Q: What surface does this 92-residue minibinder cover on its target, a DUF3261 domain-containing protein from Treponema parvum?

Target: MIFLLVSCATTQKNINADRSIKVNVSYFKNVPLLPTENLFRPVHDVYELNVNLKEKRHSYIISLKADKTLVHIMFLNKEKGAMPEIRYDDKGIKLSDIDFPAGITSQEIIAQFQWCFYKVGDVAKVFSENGLRLAIETEHTSNKEIRRIYDKEKCIIEISNSPSLIRFIDHKKRHSYVLIPIR

Starting binder: DDLTEEDRESQKFTREQVKGIAAMLVELRSDYFDTDLTLKEEESTDDDGNTTLTYTAYDEDGNVYFTLTAVGKDGEYSVTSKDAVEMDDDDN

Predicted starting complex, target first:
């Protein structure tokens, strides 16, 4: 199956930004991706990403580059020599060699990055405009920020951000991850 | 509380993964600082068989941009330090 291997290694799946790229959050409530310009602080670092899906754990090493023009995520794949990647900019989402966490889409990955890293006011606004609510709590002693997304009275997503790690939990989809800076 | 035992266990890397982390950091920091960086690899093993892998990135003038250190035995390594030049931040 040499032809299939070559085809898979070069395949890219673009999502055109001519129309709003949206992510489903709760029932029929969708949230659009924010522009890269809304990024508050640039990111240029390597992380360990641990994902839990359907009681199965996946661990990755990722390169994360984000600024006001681009979000670029690369996964370390030593087995194939090619590096899976996701790029998001004003033209949409570009993918290559994607074979990573089953059951999560590229737009979900970009959206979750924004919900964790973008300015809380911008994130709160996009949720409130779409029938959801973001609440924030700060633990000053641990320098930890907690963002909770509610559908009515039910907390569906929790994000905790501390100097040591970011933890994301989606209670409704039973999906969680931990993002750990390589130190 | 912050890290589970599973998360701590996943922080073990192969030699190739440590090298990959260093290579990714070179690309990221070369891009951010708009400069070519050279990656130097050093290895030492103590009497107990513990190996230290050290990756240093520097420019043509000898300025060090990061040092990544990992320690391991039997092919399993943990990153023990990353000492990197801070990136400028003009968010205000």
């Amino acid at each position: 199956m040499i032809f299939l291997l070559v085809s898979c290694a070069t395949t890219q799946k673009n999502i055109n930004a001519d129309r709003s790229i949206k992510v489903n959050v709760s029932y029929f409530k969708n949230v659009p991706l924010l522009p890269t310009e809304n990024l508050f602080r640039p990111v240029h670092d390597v992380y360990e990403l641990n994902v839990n899906l359907k009681e199965k754990r996946h661990s990755y090493i990722i390169s994360l580059k984000a600024d006001k023009t681009l979000v670029h995520i690369m996964f370390l794949n030593k087995e194939k020599g090619a590096m899976p990647e996701i790029r998001y900019d004003d033209k949409g989402i570009k993918l290559s060699d994607i074979d990573f966490p089953a059951g999560i889409t590229s737009q979900e990955i970009i959206a979750q990055f924004q919900w964790c890293f973008y300015k809380v006011g911008d994130v709160a606004k996009v949720f409130s405009e779409n029938g959801l609510r973001l609440a924030i709590e700060t633990e000053h002693t641990s320098n930890k920020e907690i963002r909770r997304i509610y559908d009515k009275e039910k907390c569906i997503i929790e994000i905790s951000n501390s100097p040591s790690l970011i933890r994301f939990i989606d209670h409704k989809k039973r999906h969680s991850y931990v993002l750990i800076p390589i130190r | 509380d912050d890290l589970t035992e599973e998360d701590r266990e996943s922080q073990k890397f192969t030699r190739e993964q440590v090298k990959g982390i260093a290579a990714m950091l070179v690309e990221l920091r070369s891009d951010y600082f708009d400069t070519d960086l050279t990656l130097k690899e050093e290895e030492s093993t103590d009497d107990d068989g513990n190996t230290t892998l050290t990756y240093t990135a520097y420019d043509e003038d000898g300025n060090v941009y990061f040092t990544l250190t990992a320690v391991g035995k039997d092919g399993e390594y943990s990153v023990t330090s990353k000492d990197a030049v801070e990136m400028d931040d003009d968010d205000n």

A: Mostly a face of β-strands. The binder's second helix lies across target Val46, Ile61 and Ile182, reaching His44, Asp45 and Lys65. Its first helix meets target Glu48, Asn50, Arg57 and Arg167, and its fourth strand runs beside target Arg183. All structures and binding outcomes here are computed, not measured.

Q: I'm worried Ile21→Leu in the binder's second helix might wreck binding. Should I be?

A: Yes, binding is predicted to worsen, though not drastically. Both side chains touch target Val46, Ile61 and Ile182, but binder Met24 loses target Val46 as nearby contacts rearrange. Isoleucine's branching may fit this hydrophobic patch better. The start remains the running best.

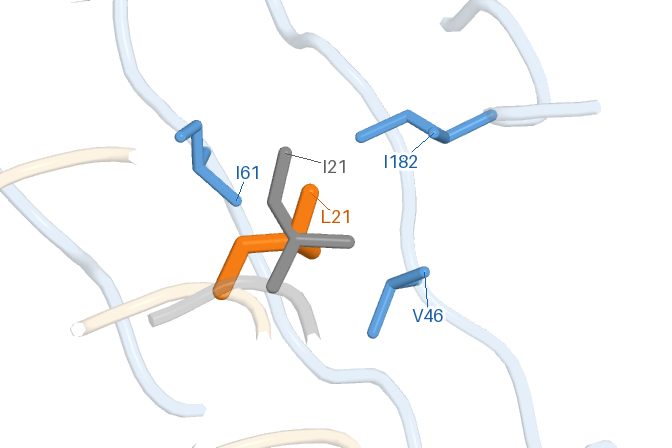
Ile21→Leu, with the old side chain gray, the new one orange, and target Val46, Ile61 and Ile182 blue. In every panel, a dashed line is a polar contact in that particular model; the text goes by what most predictions agree on, which may be fewer bonds.

Q: Do Phe13→Tyr and Leu28→Phe make this a better binder?

A: No, a far worse one, by prediction. In a binder loop, Tyr13 gains a hydrogen bond to target Glu48. In the second helix, Leu28 rests against target His44, Asp45 and Lys65, whereas phenylalanine keeps only Asp45. The ring may fit poorly, but neither change is isolated.

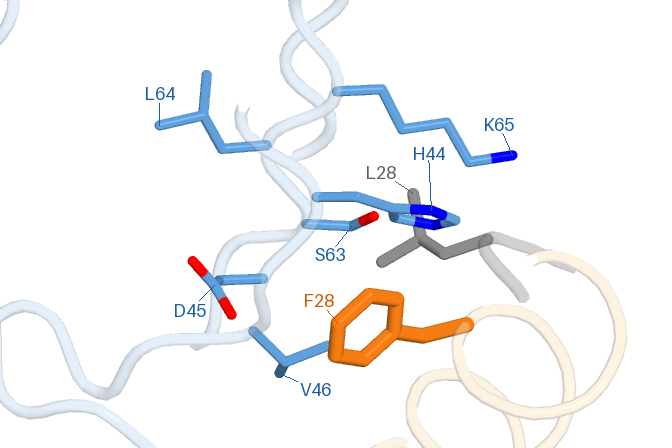
Leu28→Phe with target His44, Asp45, Val46, Ser63, Leu64 and Lys65.

Q: Could Gln17→Glu with Leu28→His cost the binder some grip?

A: Yes, the predicted grip loosens greatly. Position 17, also in the second helix, trades target Ile61 and Leu76 for Lys78. His28 hydrogen-bonds to target Ser63 and the Asp45 backbone, but the binder shifts. Added polarity beside a hydrophobic patch may be costly, though either change could be responsible.

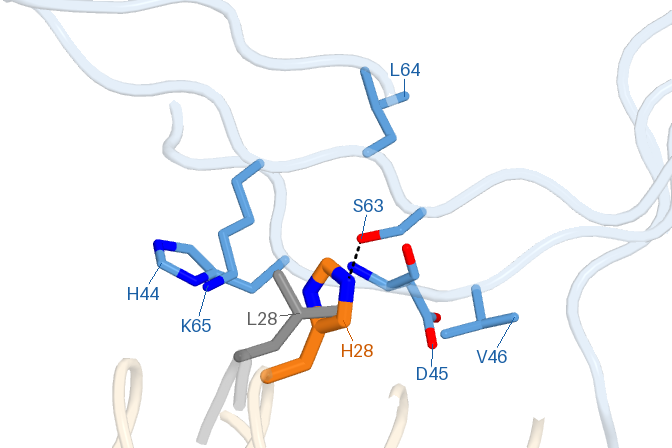
Leu28→His with target His44, Asp45, Val46, Ser63, Leu64 and Lys65.

Q: Tell me if Leu28→Tyr with Tyr32→Val compromises binding.

A: Yes, predicted binding is badly compromised. Both original residues lean on target His44 from the second helix. The new design cannot be placed reliably, so disruption there is only a guess.

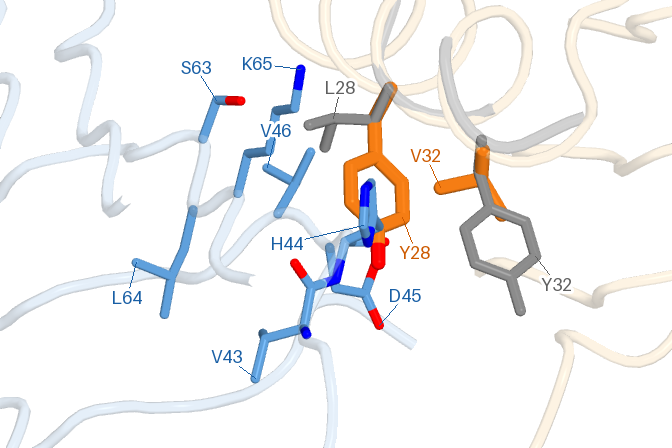
Leu28→Tyr and Tyr32→Val overlaid on the earlier pose, near target His44, Asp45 and Lys65.

Q: Should I worry that Leu28→Lys might wreck binding?

A: Yes, binding is predicted to worsen sharply. Lysine finds no stable partner in place of leucine's contacts, the binder moves, and binder Asp7 loses its hydrogen bond to target Asn50. A positive charge may be unwelcome beside target Lys65.

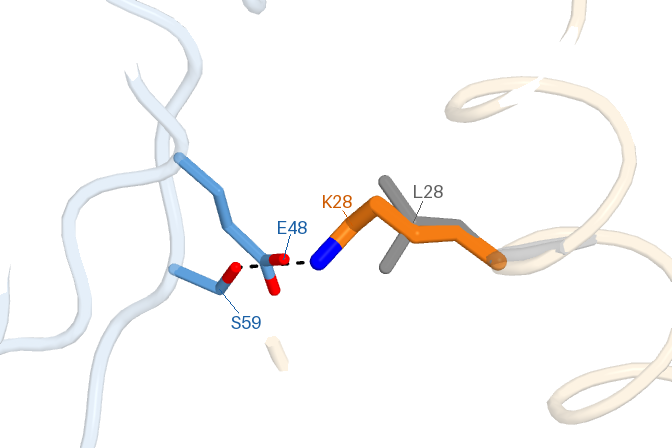
Leu28→Lys with target Glu48 and Ser59, the old binder overlaid on the new pose.

Q: Does Val79→Ile improve the binder?

A: No, it is predicted to be about the same. Either fourth-strand residue touches target Ile182, so the extra carbon finds no new partner. Binder Ser81 also loses its backbone hydrogen bond with target Arg183. Valine stays.

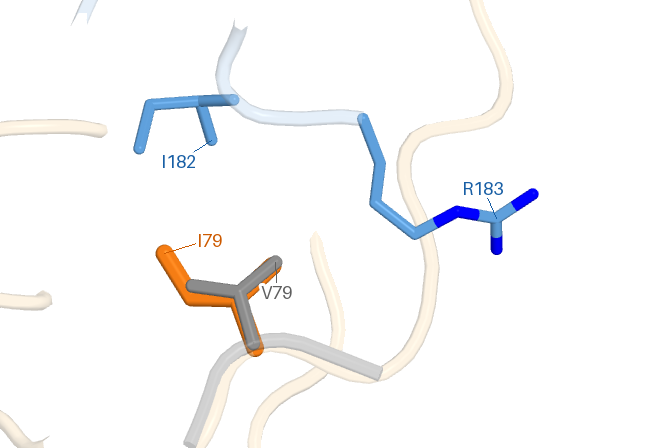
Val79→Ile with target Ile182 and Arg183.

Q: Could Ile21→Pro weaken the binder's hold?

A: Yes, the modelled hold is far weaker. Isoleucine sits against target Val46, Ile61 and Ile182, while the proline design has no dependable placement. Proline lacks a backbone amide hydrogen and probably disturbs the second helix.

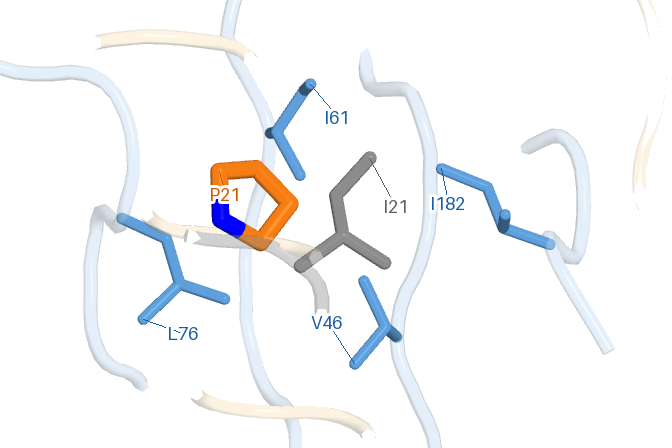
Ile21→Pro with target Val46, Ile61, Leu76 and Ile182.

Q: Tell me whether Leu28→Met compromises binding.

A: No, predicted binding is essentially intact. Methionine keeps target His44, Asp45 and Lys65 and adds Ser63, although binder Lys82 loses its salt bridge to that aspartate. A flexible hydrophobic chain seems an adequate substitute, but the start remains the running best.

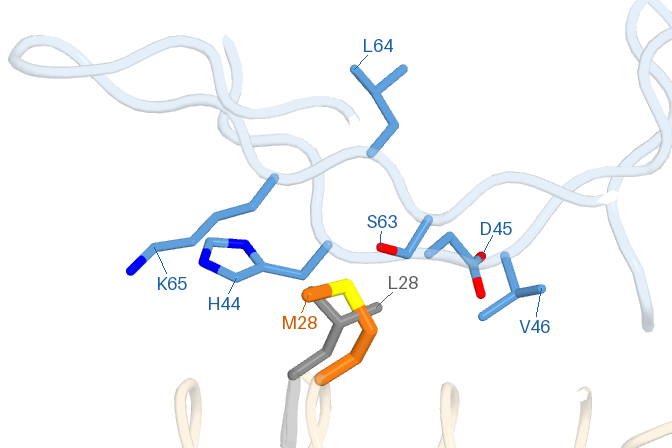
Leu28→Met with target His44, Asp45, Val46, Ser63, Leu64 and Lys65.

Q: I'm worried about Gln11→His in the first helix. Should I be?

A: Yes, binding is expected to worsen. Glutamine only grazes target Glu48 and Ile180, whereas histidine hydrogen-bonds to the former and presses against the latter. These added contacts don't explain the decline.

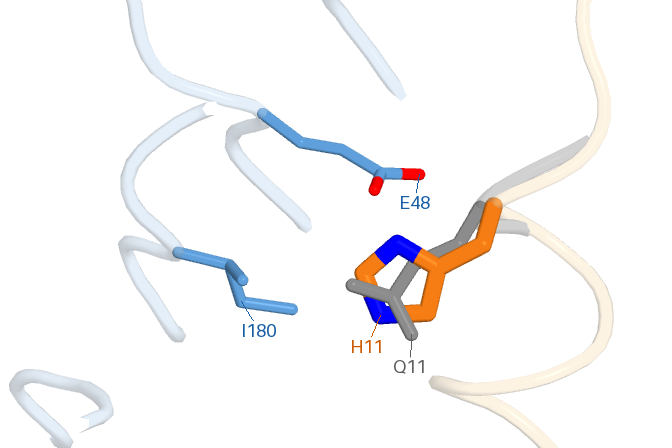
Gln11→His with target Glu48 and Ile180.

Q: Does Leu28→Trp make a better binder?

A: No, a much worse one in the predictions. Tryptophan keeps target His44 but loses Asp45 and Lys65, and binder Ile21 comes off target Val46. The large ring may keep the helix from seating properly.

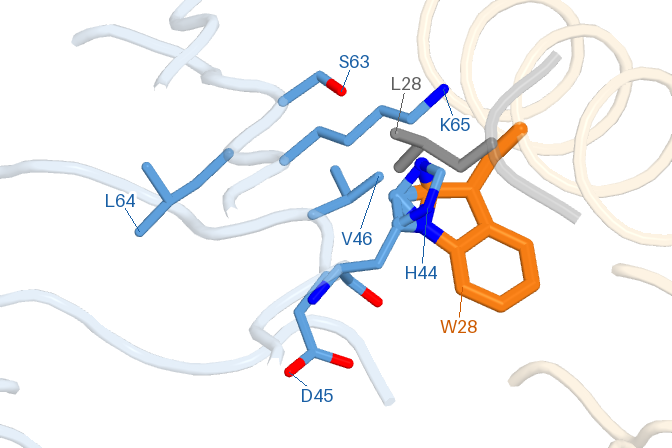
Leu28→Trp with target His44, Asp45, Val46, Ser63, Leu64 and Lys65.

Q: Could Glu27→Asp cost the binder some grip?

A: No, the predicted grip tightens, and this design becomes the running best. Neither side chain at this second-helix position makes lasting contact with the target. Elsewhere, binder Met24 gains target Met74, while binder Asp89 loses its salt bridge to target Arg41. The contacts offer no clear explanation, so the benefit may be indirect. Asp27 carries forward.

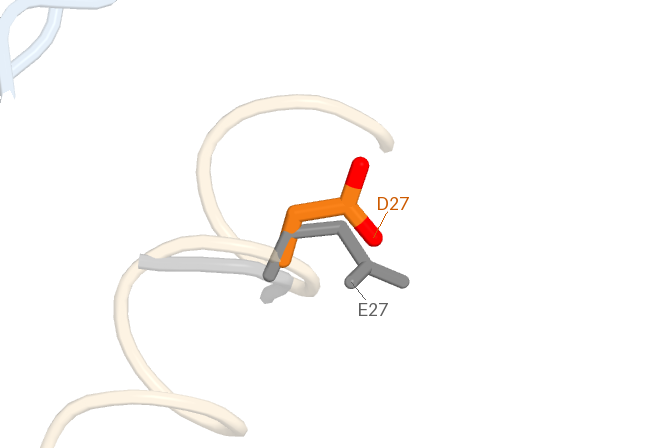
Glu27→Asp, with no target residue near enough to draw.

Q: Tell me if adding Asp2→Lys and Met24→Phe compromises binding.

A: Yes, severely, according to the prediction. In the running best, Asp2 in the opening loop forms a salt bridge with target Lys144, and Met24 in the second helix nestles among target Val46, Ile62, Ser63, Met74 and Leu76. Charge repulsion and crowding are both plausible, but the changes come together and yield no trustworthy pose.

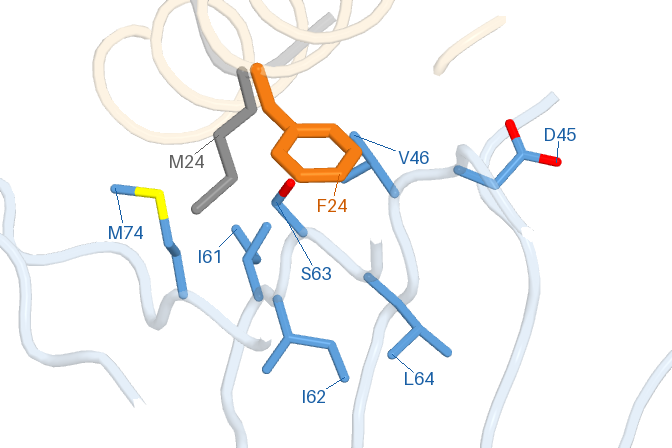
Met24→Phe overlaid on the earlier pose, near target Val46, Ile62, Ser63 and Met74.

Q: Should I worry about Gln11→Asn?

A: Yes, binding is predicted to fall below the running best. Glutamine's light touch on target Glu48 and Ile180 gives way to a backbone hydrogen bond with Glu48. As with histidine, a new bond accompanies a poorer result, for no evident reason.

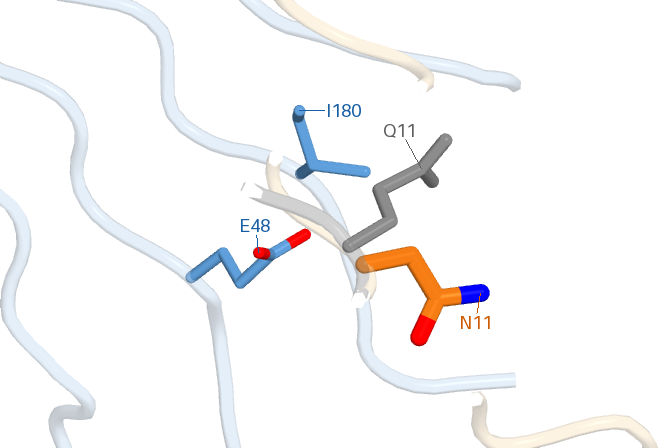
Gln11→Asn with target Glu48 and Ile180.

Q: Does Asp2→Tyr make the binder any better?

A: No, predicted binding is hardly different. The loop gives up its salt bridge to target Lys144 and backbone hydrogen bond to Arg167, and tyrosine lies against target Ile169 and His171 instead. The new packing may offset those losses. Asp2 stays.

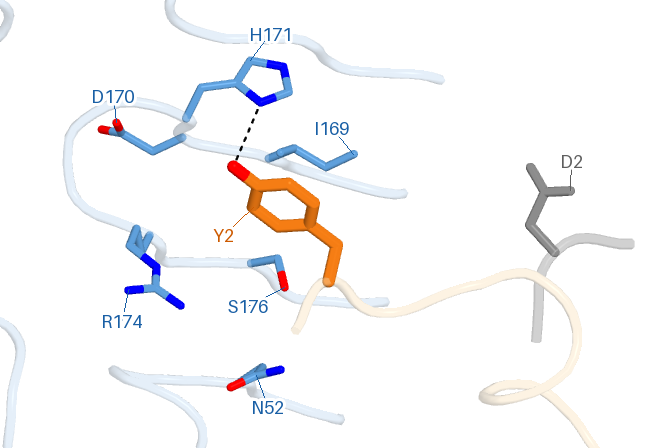
Asp2→Tyr near target Ile169 and His171, the old binder overlaid on the new pose.

Q: Could Phe13→Tyr with Ser81→Thr loosen the grip?

A: No, the modelled grip tightens, giving a new running best. Tyr13 keeps phenylalanine's contact with target Ile61, adds Ile182 and hydrogen-bonds to Glu48. In the fourth strand, Thr81 touches target Arg183 as serine does, and binder Gln11 now settles against target Ile180. A ring with a hydroxyl plausibly suits this border between hydrophobic and charged surface. Still, neither change can take sole credit, and Tyr13 also appears in the much poorer design with Phe28.

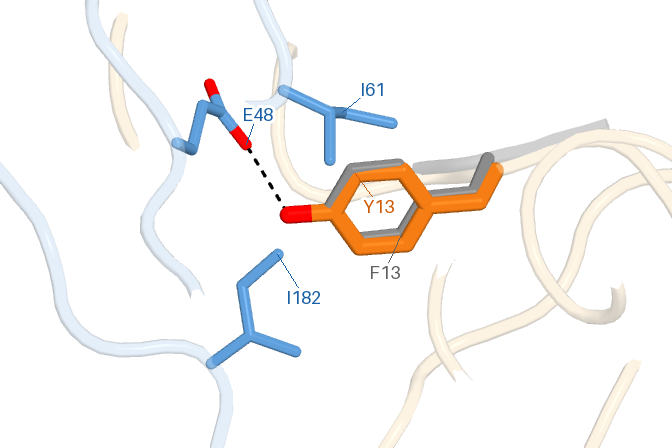
Phe13→Tyr with target Glu48, Ile61 and Ile182.

Q: Which design is best overall?

A: The one carrying Phe13→Tyr, Glu27→Asp and Ser81→Thr. Its predicted binding is far better than the start's, and its interface is modelled with confidence.

Final binder: DDLTEEDRESQKYTREQVKGIAAMLVDLRSDYFDTDLTLKEEESTDDDGNTTLTYTAYDEDGNVYFTLTAVGKDGEYSVTTKDAVEMDDDDN

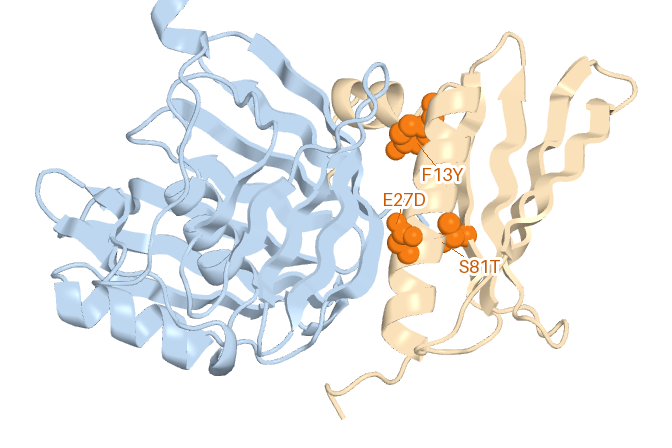
The final complex, with the target pale blue, the binder pale orange and the side chains that differ from the start as orange spheres.

Q: What does this target want from a binder?

A: The predictions favor a helix with non-aromatic hydrophobic side chains at its center: binder Ile21 against target Ile61 and Ile182, binder Met24 and Leu25 against target Val46, and leucine or methionine at 28 against target His44, Asp45 and Lys65.

Around that core, the best design pairs binder Glu6 and Asp7 with target Arg57, binder Arg29 with target Asp45, and binder Asp31 with target Lys65, though no change probes those pairs. The predictions also favor binder Asp27, glutamine at 11, and Tyr13 together with Thr81, while tolerating tyrosine at 2 and isoleucine at 79.

They disfavor leucine and especially proline at binder position 21, histidine or asparagine at 11, and lysine or tryptophan at 28. Other rings at 28 and phenylalanine at 24 are suspect too, but appear only alongside other changes. An extra hydrogen bond alone is no assurance of better predicted binding.